# Shaping a nanobody against a DUF5105 domain-containing protein

How does a binder grip a surface that water already suits so well? This site on a DUF5105 domain-containing protein from Lachnospiraceae offers helices rich in asparagine and acidic residues, beside a polar loop bearing an arginine. Covering such groups strips away their water, and the nanobody has to repay that cost with contacts of its own. Every structure and every verdict on binding here comes from computation rather than experiment.

Target sequence: MKKGKKPVLRKVGITALLLFSAFGLSACKPKYGKNETPVMTTAAANVEINMDFDQIHNDVVENMDPKDYPFVKSLNISGDNSTKMVTVTAEIMDNVSTEALNLFLKNLMENIANEAAIQDFRYTRSTDTEFGSFFKKYGVHYTITRGEETVEDVTVNPGDSFPFQG

Starting nanobody: QVKLEESGGGLVQAGGSLRLSCAASGSISGIDYLGWFRQAPGKEREFVADIATGSGLRYYADSVKGRFTIYRDNYKNTVYLQMNSLKPEDTAVYYCNAENVSADIDYWGQGTQVTVSS

Predicted structure:
């Protein structure tokens, strides 16, 4: 619980910050020195936080021990905050069982959701039975290749279940 | 009730290493994450590292990546924090933490002091 909040607060920068004022129609702005103190109100709670997908990629690759997934030759994670889509590409070796691939995908999505929750503590982390709440807002397009063959090319919309959950 | 028993803290010179241990017992079936936080004097408690008990995925604070390694033994319910290349700013009380995400409950150990002298 607490472990996700501190890093996310730094990235949120509640400094989105200034603030409650909807004076677009007003002829003058407040004289409170707009550069001094952002008003920390419900606007800070409503700030949309863009994900840093380069950081998610780096953290996920570091977290997933290659000894556990020796059949994965390459993995790339990216995303688009405007479309709310995560893009995953992975290359696998020839002799990979469906069970091994599905376990890799399950742990990968768990890790992506958990890293997003570190960046924005309003997301929950994954449990044994449910992925973290990041995937209620972001979808995933994942492509798995084996040599020149595309083995999986799947789009999962926000809130939908992943097909590898059996 | 979850019981967390920490050990391995102490005094070490900068650049040195320590290994912390935490044994979890009791009603542990609902614990999703097991790991470590730390609190330096006058500062807020901060996340250090943990392991997902189901998947074995590991998570680290940026300040310790590359220097600290968290791992769990083969019998489970015991987590270790290997701390290498220690710096004076790592000086803190280190707390073992067990989290049940669904219930929104955290269990804490008593803490073990780590002091890194320059």
């Amino acid at each position: 619980m607490k472990k996700g909040k501190k890093p996310v607060l730094r990235k949120v920068g509640i400094t989105a910050l200034l603030l409650f004022s909807a004076f677009g129609l007003s002829a003058c702005k407040p004289k409170y020195g707009k550069n001094e103190t952002p008003v920390m109100t419900t606007a800070a709670a409503n700030v949309e936080i863009n994900m840093d997908f380069d950081q998610i990629h780096n953290d996920v690759v570091e977290n997933m021990d290659p000894k556990d997934y020796p059949f994965v030759k390459s993995l790339n994670i990216s995303g688009d905050n405007s479309t709310k889509m995560v893009t995953v590409t992975a290359e696998i070796m020839d002799n990979v069982s469906t069970e091994a691939l599905n376990l890799f995908l399950k742990n990968l999505m768990e890790n992506i959701a958990n890293e997003a929750a570190i960046q924005d503590f309003r997301y929950t982390r994954s449990t044994d039975t449910e992925f973290g709440s990041f995937f209620k807002k972001y979808g995933v397009h994942y492509t798995i290749t084996r040599g020149e063959e595309t083995v999986e090319d799947v789009t999962v919309n926000p809130g939908d279940s992943f097909p590898f959950q059996g | 009730q979850v019981k967390l028993e920490e050990s391995g803290g102490g005094l070490v010179q900068a650049g040195g290493s320590l290994r912390l241990s935490c044994a979890a017992s009791g009603s542990i079936s609902g614990i999703d994450y097991l790991g470590w936080f730390r609190q330096a004097p006058g500062k807020e408690r901060e996340f250090v590292a943990d392991i997902a008990t189901g998947s074995g995925l590991r998570y680290y604070a940026d300040s310790v990546k590359g220097r600290f390694t968290i791992y769990r033994d083969n019998y489970k319910n015991t987590v270790y924090l290997q701390m290498n290349s220690l710096k004076p700013e790592d000086t803190a009380v280190y707390y073992c933490n067990a989290e049940n995400v669904s219930a929104d409950i955290d269990y804490w150990g008593q803490g073990t002091q780590v002091t890194v002298s320059s």

Numbering runs sequentially along each chain, without an antibody scheme. Mutations are always in the nanobody, and each mutant is compared with the reference, the best design so far.

1. What does D32P+S55A+Y59H do to the starting design? Predicted affinity is far lower. In the reference, binder Asp32 rests against target Thr127, while binder Ser55 and Tyr59 hydrogen-bond to target Glu110 and Asn114, respectively. All three side chains change together and the mutant cannot be placed reliably, so no single mutation takes the blame.

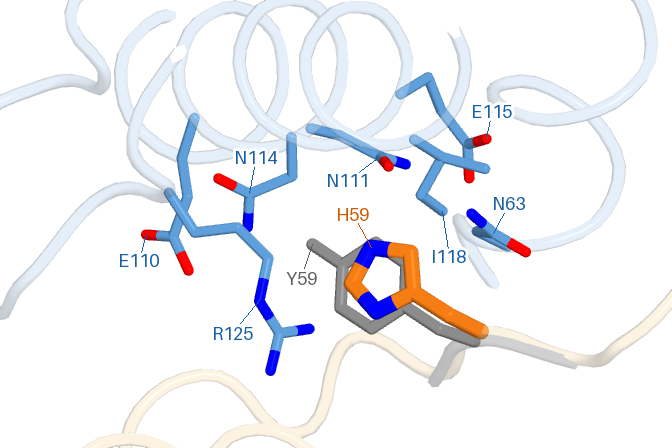
Y59H is overlaid on the reference pose near target Asn111 and Asn114, with the old side chain gray, the new one orange and target residues blue. These views use one predicted model apiece and draw its polar contacts as dashes; the description keeps to bonds found in a majority of the models.

2. What happens with E99W in CDR3? Predicted affinity is about the same, and the reference stays. Binder Glu99 forms a salt bridge with target Arg125, whereas tryptophan lies against that arginine. The pose shifts, adding packing against target Asn107 and Asn111 but bringing binder Asp62 near the like-charged target Asp59. Gains and losses may cancel.

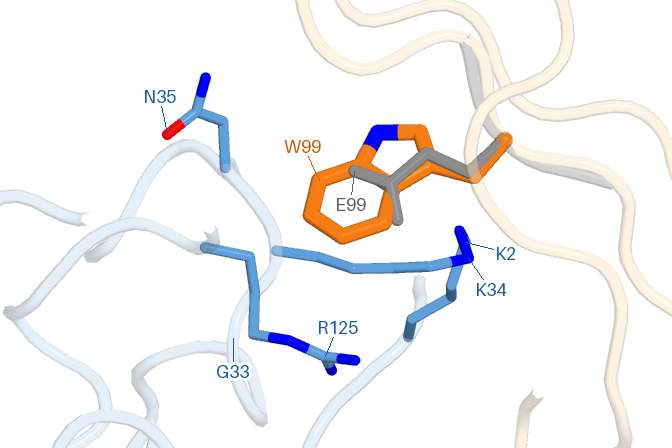
E99W is shown near target Lys2 and Arg125, with the old binder overlaid on the new pose.

3. How does Y33N+L57A+Y59W fare? It is computed to be strongly unfavorable. The mutations remove the binder's Tyr33 ring from target Arg125, trim its Leu57 beside target Glu110 and Asn111, and replace its Tyr59 at target Asn114. No trustworthy pose emerges, and the three effects cannot be separated.

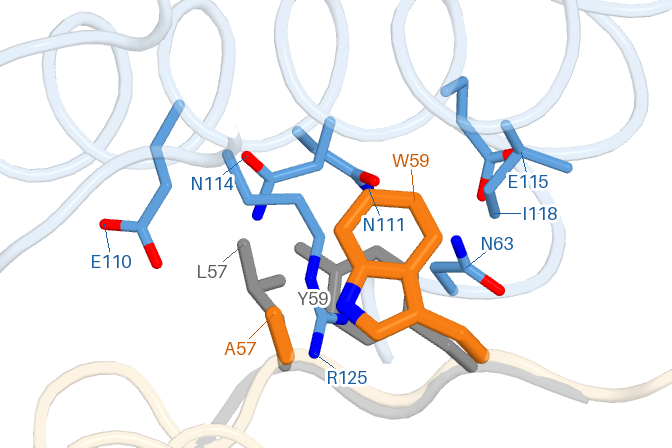
Y59W and L57A are overlaid on the reference pose near target Glu110, Asn111 and Asn114.

4. What comes of R58K in CDR2? Predicted affinity is higher, and this mutant becomes the reference. Binder Arg58 only grazes target Asn63 and Asp65, and the lysine, also positive, just brushes Asn63. The pose shifts, but these marginal contacts do not explain the gain.

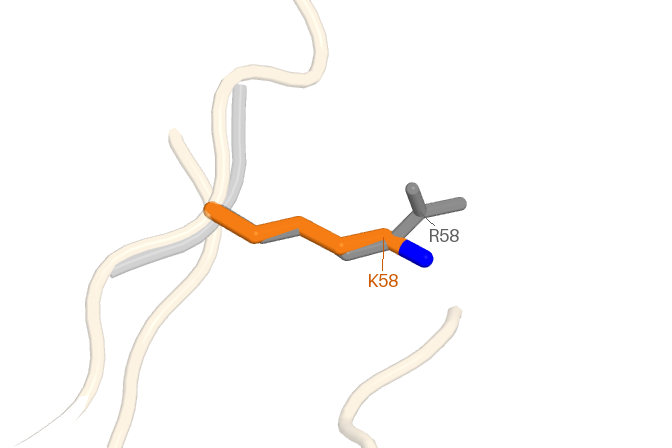
R58K is shown with the old binder overlaid on the new pose and no target residue close enough to draw.

5. Where does D50E+K58Y+Y59L lead? To much lower predicted affinity. Binder Asp50 forms a salt bridge with target Arg125, and glutamate keeps the charge but lengthens its reach. Tyrosine adds bulk at position 58, while leucine at 59 cannot hydrogen-bond to target Asn114 through its side chain. Any of these could contribute, and there is no dependable pose to inspect.

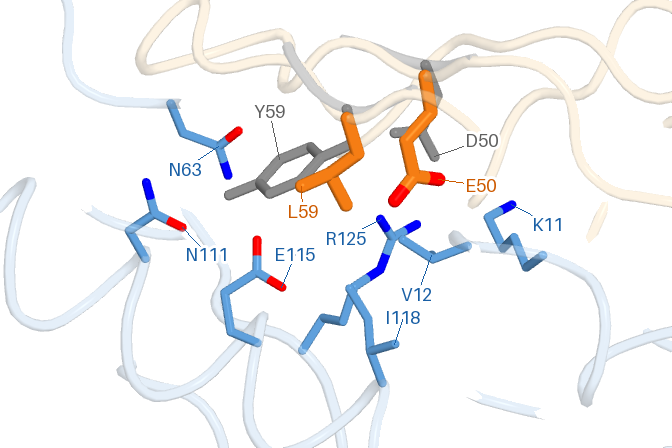
Y59L and D50E are overlaid on the reference pose near target Glu115, Ile118 and Arg125.

6. What is the effect of Y33T in CDR1? The mutation is computed to be very unfavorable. Binder Tyr33 lies against target Arg125 and hydrogen-bonds to target Asn114 and the backbone of Ser126. With threonine, the complex has no convincing arrangement. A hydroxyl remains, but on a short, branched side chain that probably cannot span the same space.

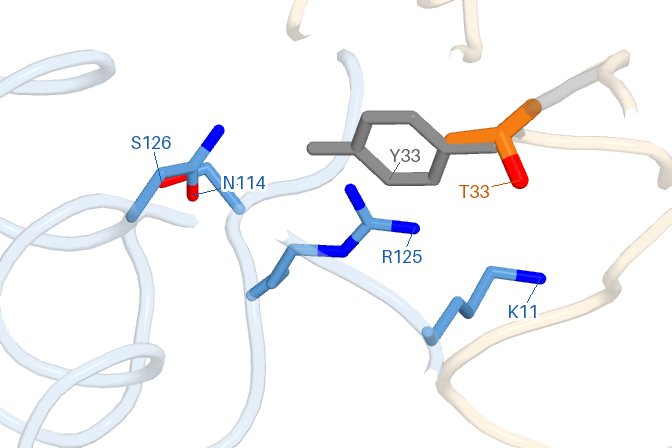
Y33T is overlaid on the reference pose near target Asn114, Arg125 and Ser126.

7. How about Y107G in CDR3? Predicted affinity is essentially unchanged, so the mutation is not kept. Neither tyrosine nor glycine here makes a lasting contact with the target, which may explain why losing a whole ring matters so little. The pose shifts and binder Tyr59 gains a hydrogen bond to target Asn111, with no net benefit.

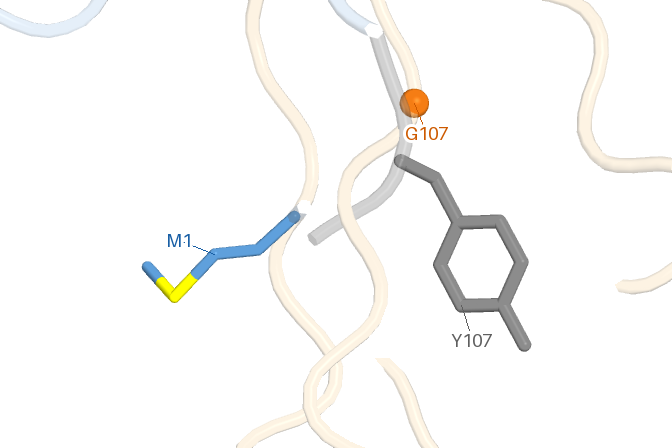
Y107G is shown with target Met1.

8. What does Y33H do? Predicted affinity is far lower. The tyrosine's contacts with target Asn114, Arg125 and Ser126 give way to an uncertain placement. Histidine is aromatic and can form hydrogen bonds, but its ring is smaller and more polar, and may be a poorer partner for the arginine.

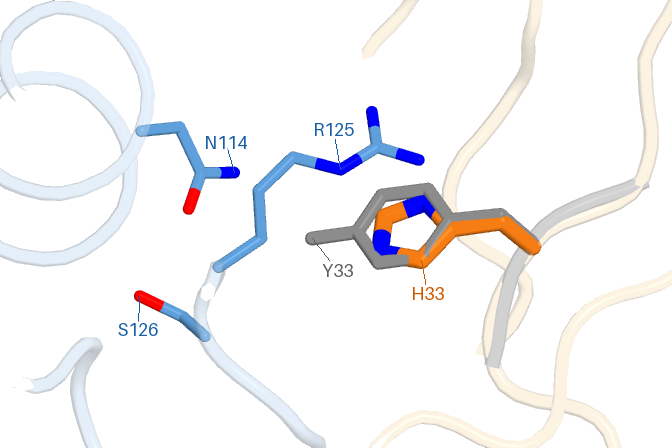
Y33H is overlaid on the reference pose beside target Asn114, Arg125 and Ser126.

9. How does the interface respond to Y59F? The change is computed to be strongly unfavorable. Phenylalanine keeps the ring that sits against target Asn114 and lacks only the hydroxyl that hydrogen-bonds to it, yet no reliable pose remains. The hydroxyl therefore seems important, plausibly because it satisfies a target amide that the binder shields from water.

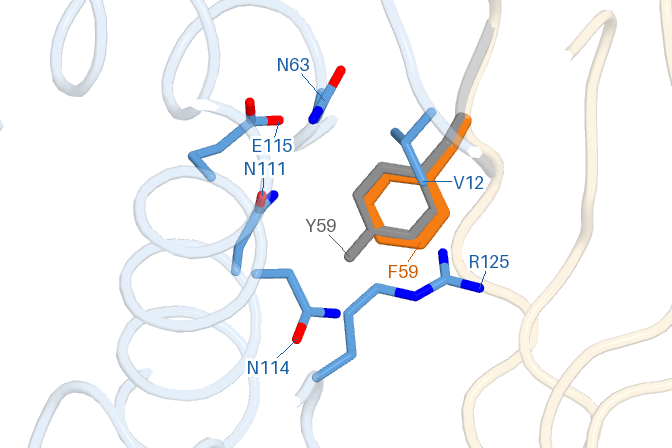
Y59F is overlaid on the reference pose near target Asn111, Asn114 and Glu115.

10. What follows from L57F in CDR2? Predicted affinity is much higher, making this the new reference. Leucine touches target Glu110 and Asn111, and phenylalanine extends that coverage to Asn63 and Asn107. A broad, flat ring probably suits this patch of planar polar groups. As the pose shifts, binder Phe47 meets target Ile118, the binder's Lys58 backbone hydrogen-bonds to target Asn63, and binder Tyr59 bonds to target Asn111. Binder Asp32 loses its packing against target Thr127.

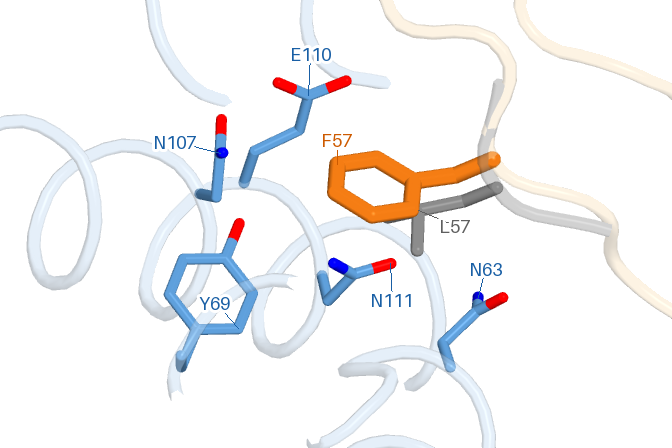
L57F is shown among target Asn63, Tyr69, Asn107, Glu110 and Asn111.

11. How does A52K+S55T+E99W compare? The combination is computed to be favorable, and all three mutations enter the reference. Binder Ala52 hardly reaches target Glu110, whereas lysine lies along target Thr127 and forms a salt bridge with Asp128. Binder Thr55 preserves the hydrogen bond to target Glu110. Position 99 trades the salt bridges it has by now with target Lys2 and Lys3 for tryptophan packing against Arg10 and Arg125. The shifted pose also puts binder Asp32 near the like-charged target Asp128. Since E99W alone is neutral in an earlier background, Lys52 is a plausible contributor, but no mutant isolates it.

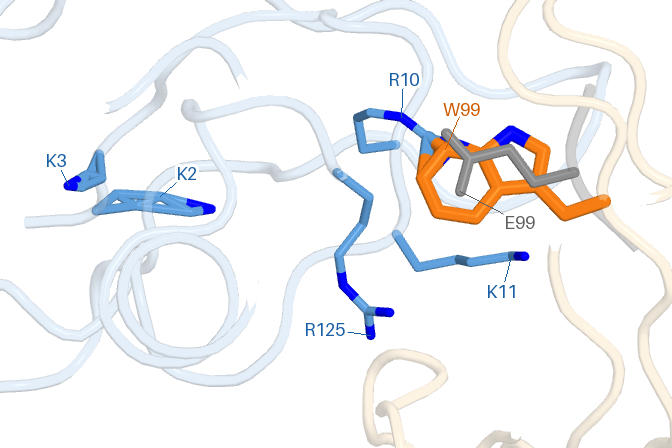
E99W is shown with target Lys2, Lys3, Arg10 and Arg125.

12. What happens with Y33F? Predicted affinity holds roughly level, and the reference keeps tyrosine. Phenylalanine loses the hydrogen bonds to target Asn114 and Ser126 but still lies against Arg125, while binder Lys65 gains packing against target Asp59. Set beside threonine and histidine, this suggests that the six-membered ring matters more than the hydroxyl at position 33.

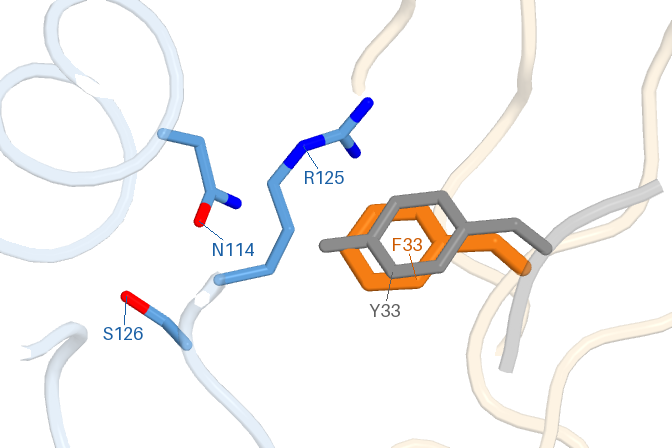
Y33F is shown beside target Asn114, Arg125 and Ser126.

13. What difference does F57V make? It is computed to be highly unfavorable. Valine retains contact with target Asn63 but no longer covers Asn107, Glu110 or Asn111. The pose shifts, and binder Thr55 loses its hydrogen bond to target Glu110. Taken together, valine, leucine and phenylalanine suggest that this position rewards reach and surface area.

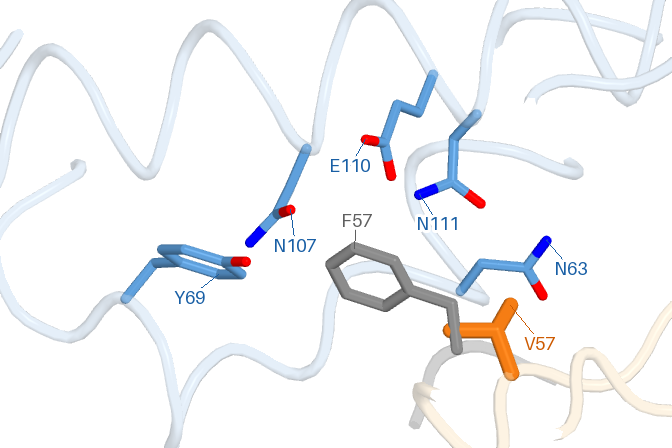
F57V is shown among target Asn63, Asn107, Glu110 and Asn111.

14. How does Y59D turn out? Predicted affinity is much lower. In the reference, binder Tyr59 hydrogen-bonds to target Asn111 and Asn114 and nestles against Asn114, Glu115 and Ile118. The mutant has no credible pose. Aspartate is probably too short to make those contacts, and its charge may be unwelcome near target Glu115.

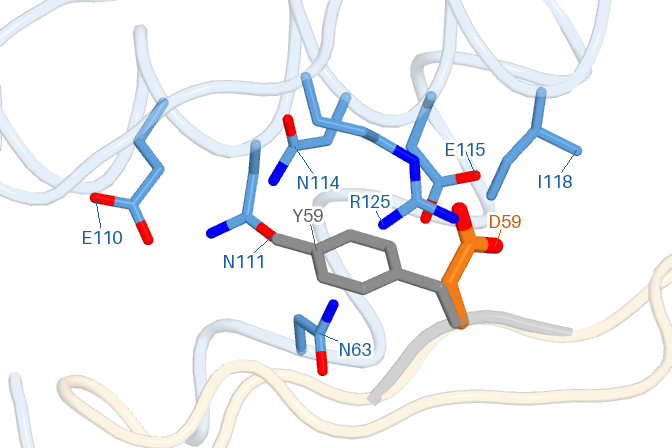
Y59D is overlaid on the reference pose near target Asn111, Asn114, Glu115 and Ile118.

15. What does Y33D+N97F+S102A bring? The set is computed to be very unfavorable, and the reference stands. Binder Asn97 has no consistent target contact and binder Ser102 only skims target Thr127, while binder Tyr33 is closely engaged with target Arg125. Losing that ring would fit the earlier results, but with simultaneous mutations and no reliable pose, the cause stays open.

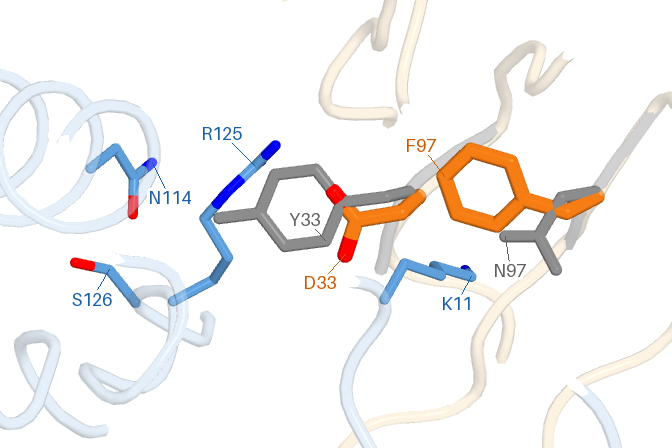
Y33D and N97F are overlaid on the reference pose near target Lys11, Asn114, Arg125 and Ser126.

The best design is mutant 11, which carries A52K+S55T+L57F+R58K+E99W relative to the start. Its predicted affinity is far higher than the starting nanobody's, and its interface is modelled with confidence.

Final sequence: QVKLEESGGGLVQAGGSLRLSCAASGSISGIDYLGWFRQAPGKEREFVADIKTGTGFKYYADSVKGRFTIYRDNYKNTVYLQMNSLKPEDTAVYYCNAWNVSADIDYWGQGTQVTVSS

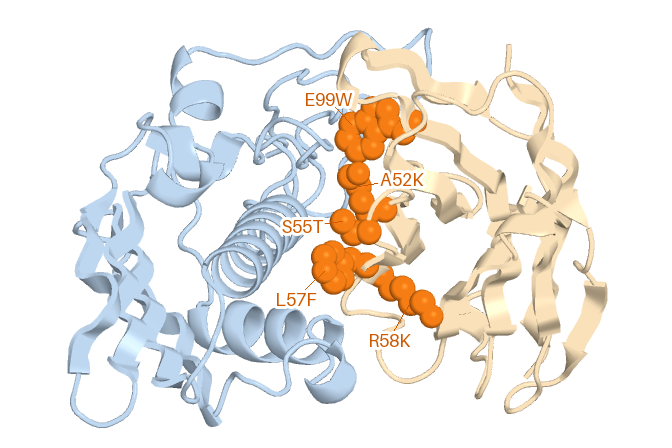
The whole final complex is shown with the target pale blue, the binder pale orange and the side chains that differ from the start as orange spheres.

So what does this target want from a binder? The predictions favor aromatic rings laid across its polar surface. At binder position 57 they favor phenylalanine, spanning target Asn63, Asn107, Glu110 and Asn111. At 59 they favor tyrosine, whose hydroxyl reaches target Asn111 and Asn114. At 33, either tyrosine or phenylalanine serves against target Arg125.

Around those rings, the best model pairs binder Asp50 with target Arg125, binder Lys52 with target Asp128 and binder Thr55 with target Glu110, and sets binder Trp99 against target Arg10 and Arg125, though none has a demonstrated benefit of its own. Lysine is preferred to arginine at binder position 58, for reasons the contacts leave unclear. The predictions argue against shrinking position 57, putting a small side chain or histidine at 33, or giving up Tyr59, even just its hydroxyl.